Student: What surface of the target does this nanobody cover?

Tutor: The target is the plant acetyltransferase At1g77540. The nanobody lies across a helix, a neighbouring stretch of short helices and loop, and part of the N-terminal region. All structures and outcomes here are model predictions, not experimental results.

Student: The target sequence is MTNTAATTEAKMATEPPKIVWNEGKRRFETEDHEAFIEYKMRNNGKVMDLVHTYVPSFKRGLGLASHLCVAAFEHASSHSISIIPSCSYVSDTFLPRNPSWKPLIHSEVFKSSI

The starting nanobody is QVQLVESGGGLVQAGGSLRLSCAASGFLLKFYYKGWYRQAPGKEREFVAAIDPADGSTYYADSVKGRFTISRDNAKNTVYLQMNSLKPEDTAVYYCAVGLAEEPGGRFFYYYWGQGTQVTVSS

Numbering is sequential along each chain, with no antibody scheme. What does arginine in place of the binder's Tyr111, in CDR3, do?

Tutor: Predicted binding is about the same as for the parent sequence, meaning the best design so far. Tyrosine rests against the target's His67. In a shifted pose, arginine hydrogen-bonds to His67, touches Val70 and forms a salt bridge with Glu74. These bring no net benefit, so the parent sequence stays.

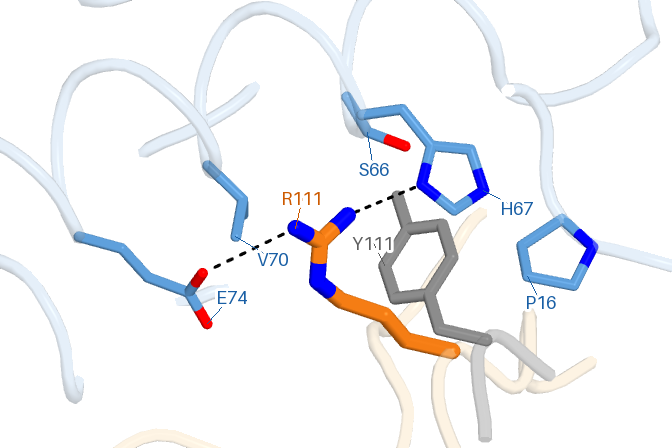
Arginine in place of Tyr111 near His67, Val70 and Glu74, with the old side chain gray, the new one orange and target residues blue. Here and below, any dashes link polar atoms that lie close in one sampled model; the description keeps to bonds found in a majority of the models.

Student: And proline in place of Ala101, in CDR3?

Tutor: That is predicted to weaken binding. Alanine's backbone hydrogen-bonds to the target's Asn98, whereas proline only grazes Arg97 and Asn98, and the pose moves. Proline has no backbone NH and restricts the loop, either of which could cost that bond.

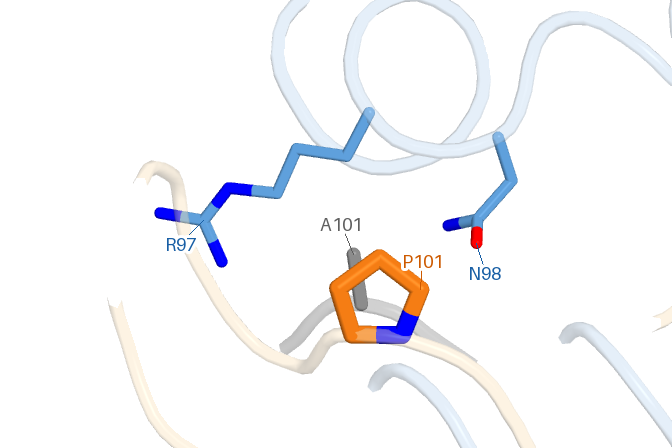
Proline in place of Ala101, with the target's Arg97 and Asn98.

Student: What about histidine in place of Leu100, next door?

Tutor: A large predicted loss. Leucine nestles among the target's Ser66, Val70, Asn98 and Trp101, while the mutant has no reliable placement. This partly hydrophobic patch probably suits a polar ring poorly.

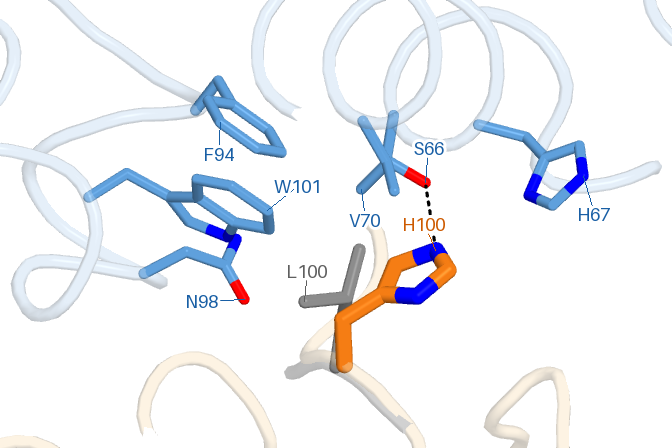
Histidine in place of Leu100, with the target's Ser66, Val70, Asn98 and Trp101.

Student: How does glycine in place of Tyr112, at the end of CDR3, fare?

Tutor: The prediction is essentially unchanged. Neither residue makes lasting contact with the target, which may explain the tolerance, although the pose shifts and the binder's Leu100 leaves Asn98. The parent sequence is kept.

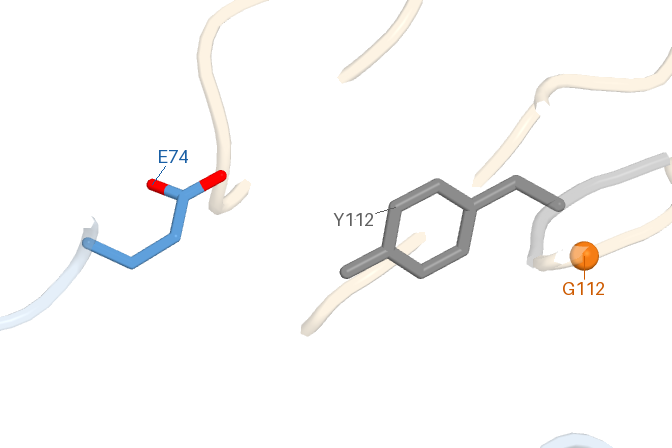
Glycine in place of Tyr112, with the target's Glu74.

Student: Suppose we combine asparagine in place of Ala101 with serine in place of Tyr111?

Tutor: The mutant comes out behind in the prediction. Asparagine keeps the backbone bond to the target's Asn98 and leans on Arg97, while serine still touches His67 and adds a hydrogen bond to it. The contacts don't explain the loss, and neither edit can be singled out.

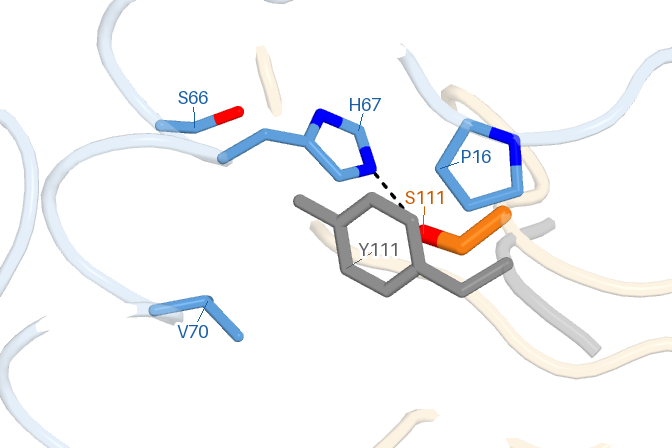
Serine in place of Tyr111, with the target's Ser66, His67 and Val70.

Student: And aspartate in place of Leu100, with arginine in place of Gly105, both in CDR3?

Tutor: They are predicted to weaken binding sharply, leaving no dependable pose. Gly105 only brushes the target's Thr4, whereas Leu100 sits against Val70 and Trp101. Burying a charge there is the likelier problem, though arginine may contribute.

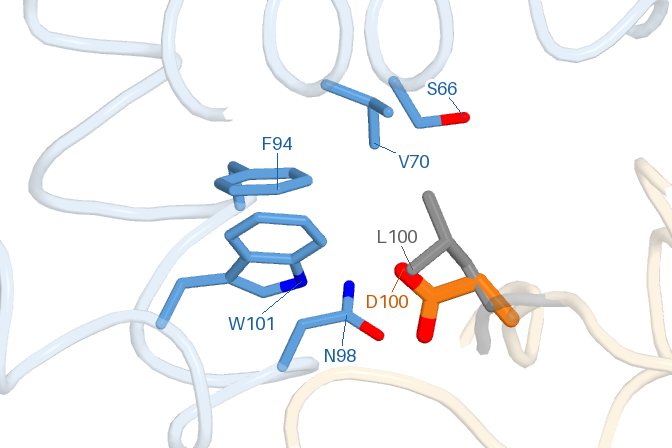
Aspartate in place of Leu100, overlaid on the earlier pose near the target's Val70, Phe94 and Trp101.

Student: What about aspartate in place of Phe27 in CDR1, with histidine in place of Gly106 in CDR3?

Tutor: A predicted loss. The old residues skim the target's Glu74 and Ala5 respectively; the new ones make no steady contact, and the pose shifts. Aspartate might be repelled by Glu74, or the loop might need glycine's flexibility.

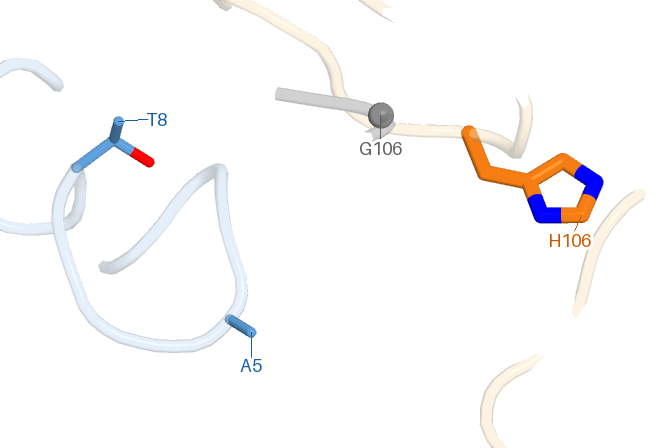
Histidine in place of Gly106, with the target's Ala5 and Thr8.

Student: How about leucine in place of Tyr32 in CDR1, with arginine in place of Tyr111?

Tutor: This mutant falls far behind in the prediction and cannot be placed with confidence. Tyr32 hydrogen-bonds to the target's Glu74 and lies against Trp101, and leucine has neither its hydroxyl nor its ring. Arg111 alone is neutral, so leucine is the probable cause.

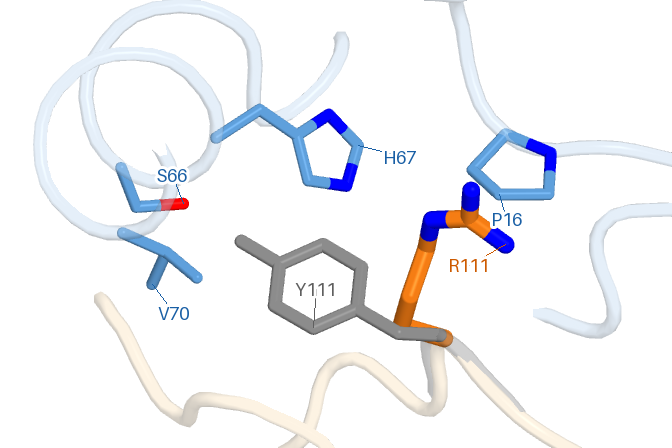
Arginine in place of Tyr111, overlaid on the earlier pose near the target's His67 and Val70.

Student: And valine in place of Phe31 in CDR1, with asparagine in place of Tyr111?

Tutor: The predicted loss is large, and no trustworthy pose emerges. Phe31 lies on the target's Trp101 and Leu104, with backbone bonds to Ser100 and Trp101. Valine may be too short to cover that surface, but Tyr111's ring against His67 goes too, so the cause is uncertain.

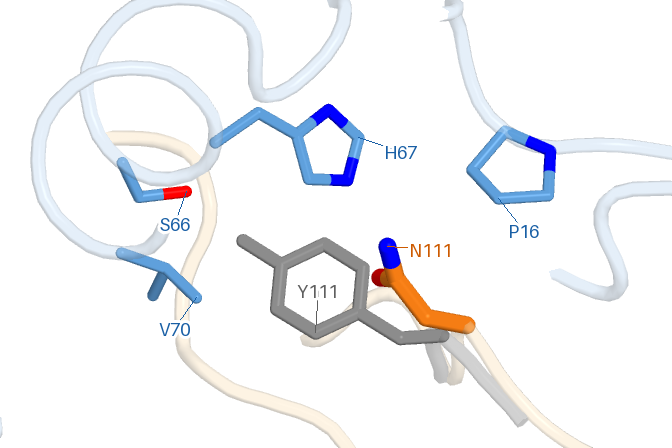
Asparagine in place of Tyr111, overlaid on the earlier pose near the target's His67 and Val70.

Student: What about leucine in place of Phe109 in CDR3, with arginine in place of Tyr111?

Tutor: The pair is predicted to strengthen binding and becomes the parent sequence. Phe109 touches the target's Lys11, Leu62 and Gly63; leucine sits on Gly63 and His67. Arg111 trades tyrosine's His67 contact for Val70 and a salt bridge with Glu74. As the pose shifts, the binder's Leu100 reaches Phe94 and Tyr112 hydrogen-bonds to Glu74. Since arginine alone is neutral, leucine seems to matter, perhaps by letting the loop settle differently.

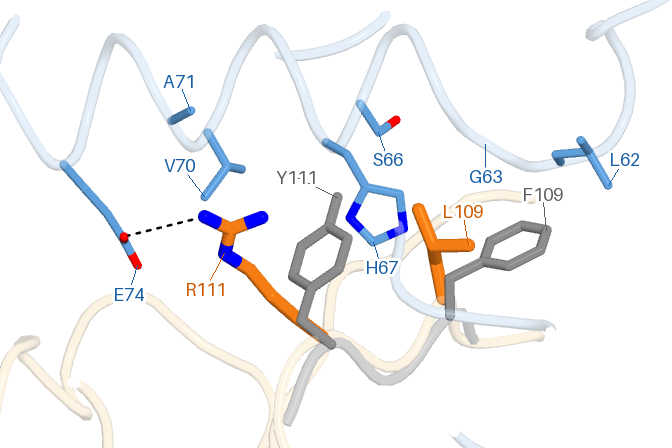
Leucine in place of Phe109 and arginine in place of Tyr111, with the old binder overlaid on the new pose near the target's Gly63, His67, Val70 and Glu74.

Student: And phenylalanine in place of Leu100, with lysine in place of Pro104, in CDR3?

Tutor: A predicted gain, so both edits carry forward. Phenylalanine keeps the target's Ser66 and Val70, gives up Phe94, Asn98 and Trp101, and adds His67. Lysine just grazes Arg97, where proline now has no steady contact. The binder's Phe27 also settles on Glu74. A flat, nonpolar ring plausibly suits the helix face, though the credit cannot be divided.

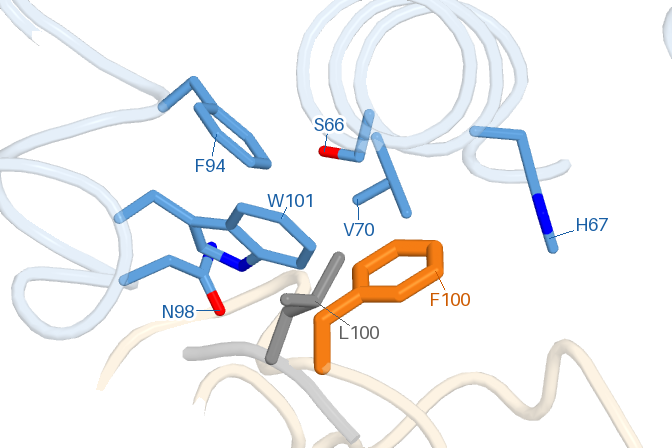
Phenylalanine in place of Leu100, with the target's Ser66, His67, Val70 and Trp101.

Student: What happens with methionine in place of Phe31 and histidine in place of Tyr32?

Tutor: Predicted binding weakens greatly. Methionine still touches the target's Trp101, but loses Ser77, Leu104 and the backbone bond to Trp101. Histidine keeps the Glu74 hydrogen bond and Trp101 contact but loses Val70. Broad nonpolar coverage by the original rings seems important, though either edit could dominate.

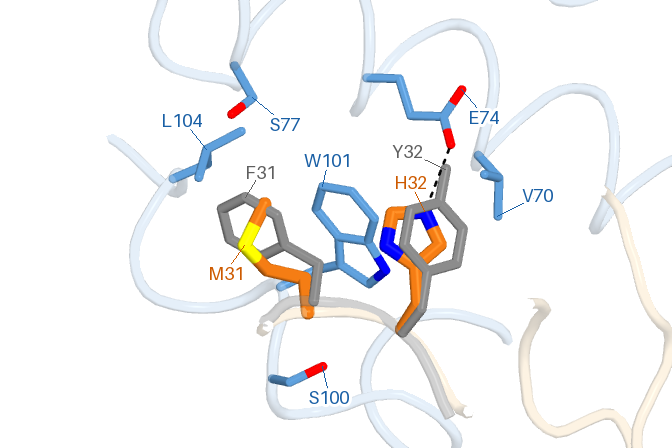
Methionine in place of Phe31 and histidine in place of Tyr32, with the target's Val70, Glu74, Trp101 and Leu104.

Student: And histidine in place of Tyr110, in CDR3?

Tutor: The prediction comes out about level, and the parent sequence stands. Tyrosine rests on the target's Met12, while histidine only skims Glu9, Pro16 and His67. The Met12 contact appears dispensable.

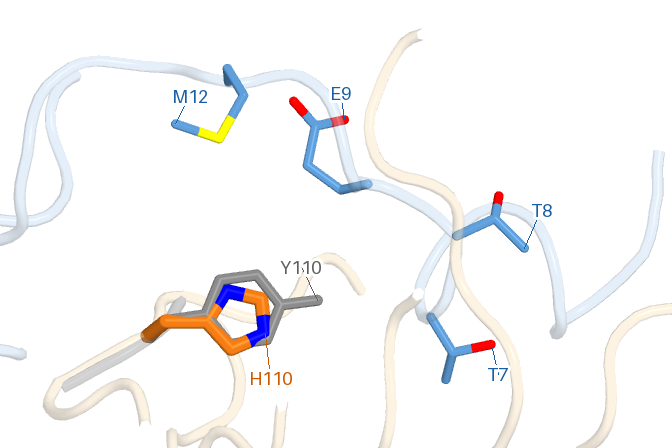
Histidine in place of Tyr110, with the target's Glu9 and Met12.

Student: What does tryptophan in place of Phe27 do?

Tutor: It brings a large predicted loss. Phenylalanine lies against the target's Glu74, but tryptophan finds no stable contact. The pose shifts, taking the binder's Phe31 off Ser77 and Tyr32 off Val70. The bulkier ring may disturb how CDR1 sits.

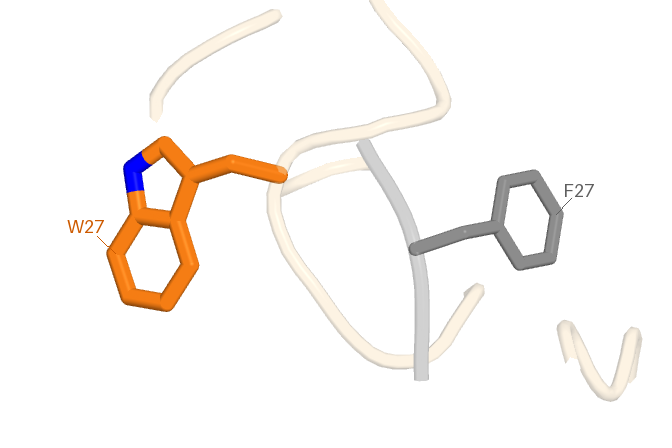
Tryptophan in place of Phe27, with the old binder overlaid on the new pose and no target residue close enough to draw.

Student: And aspartate in place of Glu102, in CDR3?

Tutor: Predicted binding hardly moves, so glutamate stays. It touches the target's Gly63 and makes a backbone bond to Arg97, while the shorter aspartate only brushes those residues and Ser66. With the charge preserved, close contact here seems optional.

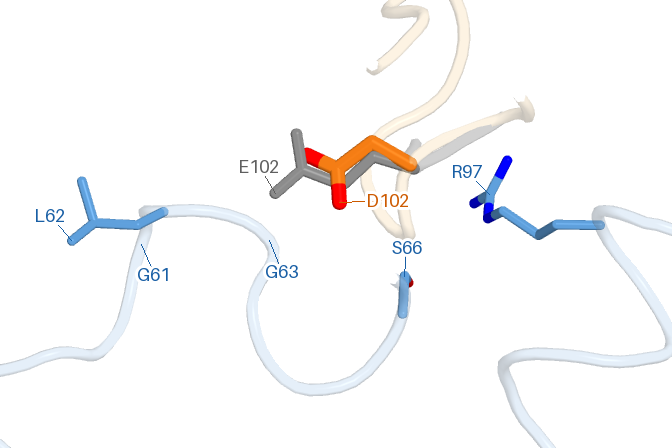
Aspartate in place of Glu102, with the target's Gly63, Ser66 and Arg97.

Student: How about valine in place of Tyr33, in CDR1?

Tutor: It comes out ahead in the prediction and joins the parent sequence. Neither residue has steady contact with the target. The binder's Ala54 gains contact with Pro99, while Leu109 leaves Gly63 and His67. The effect may be indirect, through loop shape; the contacts don't settle it.

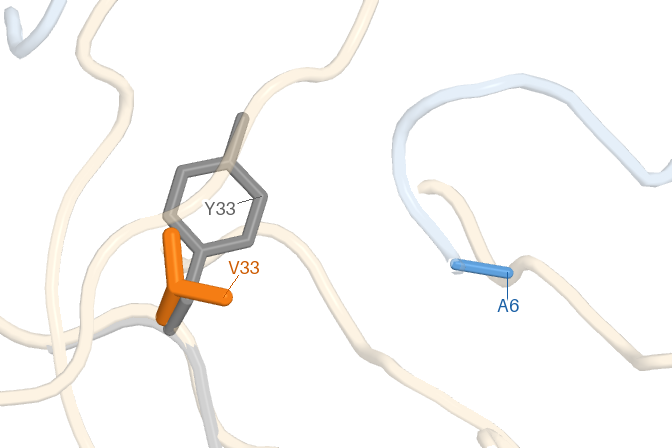
Valine in place of Tyr33, with the target's Ala6.

Student: And tyrosine in place of Phe100?

Tutor: That edit is predicted to weaken binding and is dropped. Tyrosine keeps the target's Ser66, His67 and Val70 and adds a hydrogen bond to His67, while the binder's Phe31 loses Ser77. The bond may not repay the cost of stripping water from the hydroxyl, which fits the other polar residues tried here.

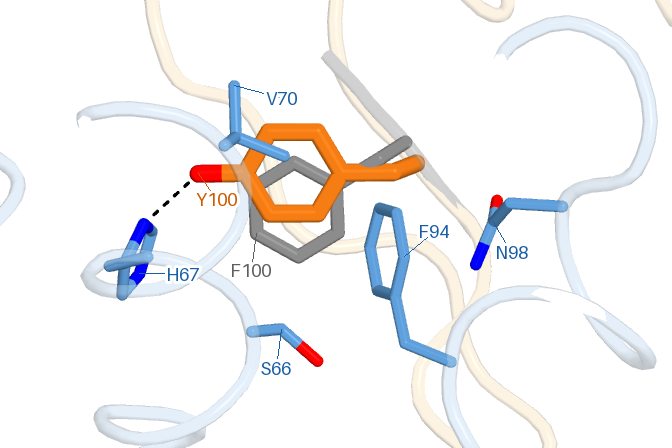
Tyrosine in place of Phe100, with the target's Ser66, His67 and Val70.

Student: Which design is best overall?

Tutor: The one carrying Val33, Phe100, Lys104, Leu109 and Arg111. It comes out far ahead of the start in the prediction, with a confidently modelled interface.

Its sequence is QVQLVESGGGLVQAGGSLRLSCAASGFLLKFYVKGWYRQAPGKEREFVAAIDPADGSTYYADSVKGRFTISRDNAKNTVYLQMNSLKPEDTAVYYCAVGFAEEKGGRFLYRYWGQGTQVTVSS

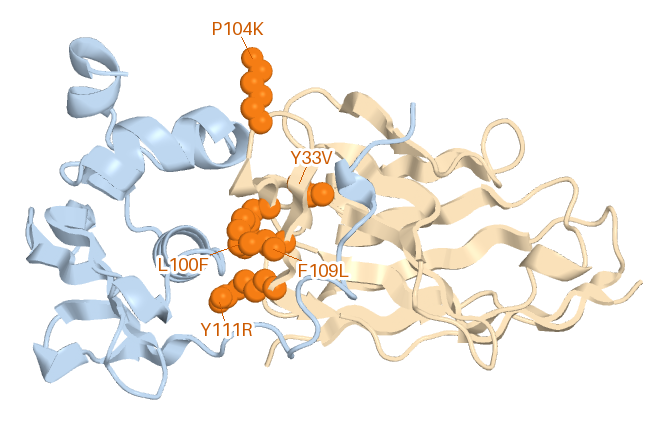
The whole final complex, with the target pale blue, the binder pale orange and side chains that differ from the start as orange spheres.

Student: So what does this target want from a binder?

Tutor: The predictions favor nonpolar cover on the target's Val70, Trp101 and Leu104, with polar partners for Glu74. On the binder, that means phenylalanine at 31, tyrosine at 32 for its ring and hydrogen bond, and a hydrophobic residue at 100, with phenylalanine in the best design. They also favor keeping Phe27 beside the target's Glu74 and Ala101 for its backbone bond to Asn98. The binder's Arg111 pairs with Glu74 but shows a predicted gain only alongside Leu109, and valine is preferred to tyrosine at 33. Positions 102, 110 and 112 tolerate the edits tried.

The predictions argue against polar or charged side chains at 100, proline at 101, tryptophan at 27, and replacing the rings at 31 and 32. An added hydrogen bond or salt bridge does not by itself secure a predicted gain.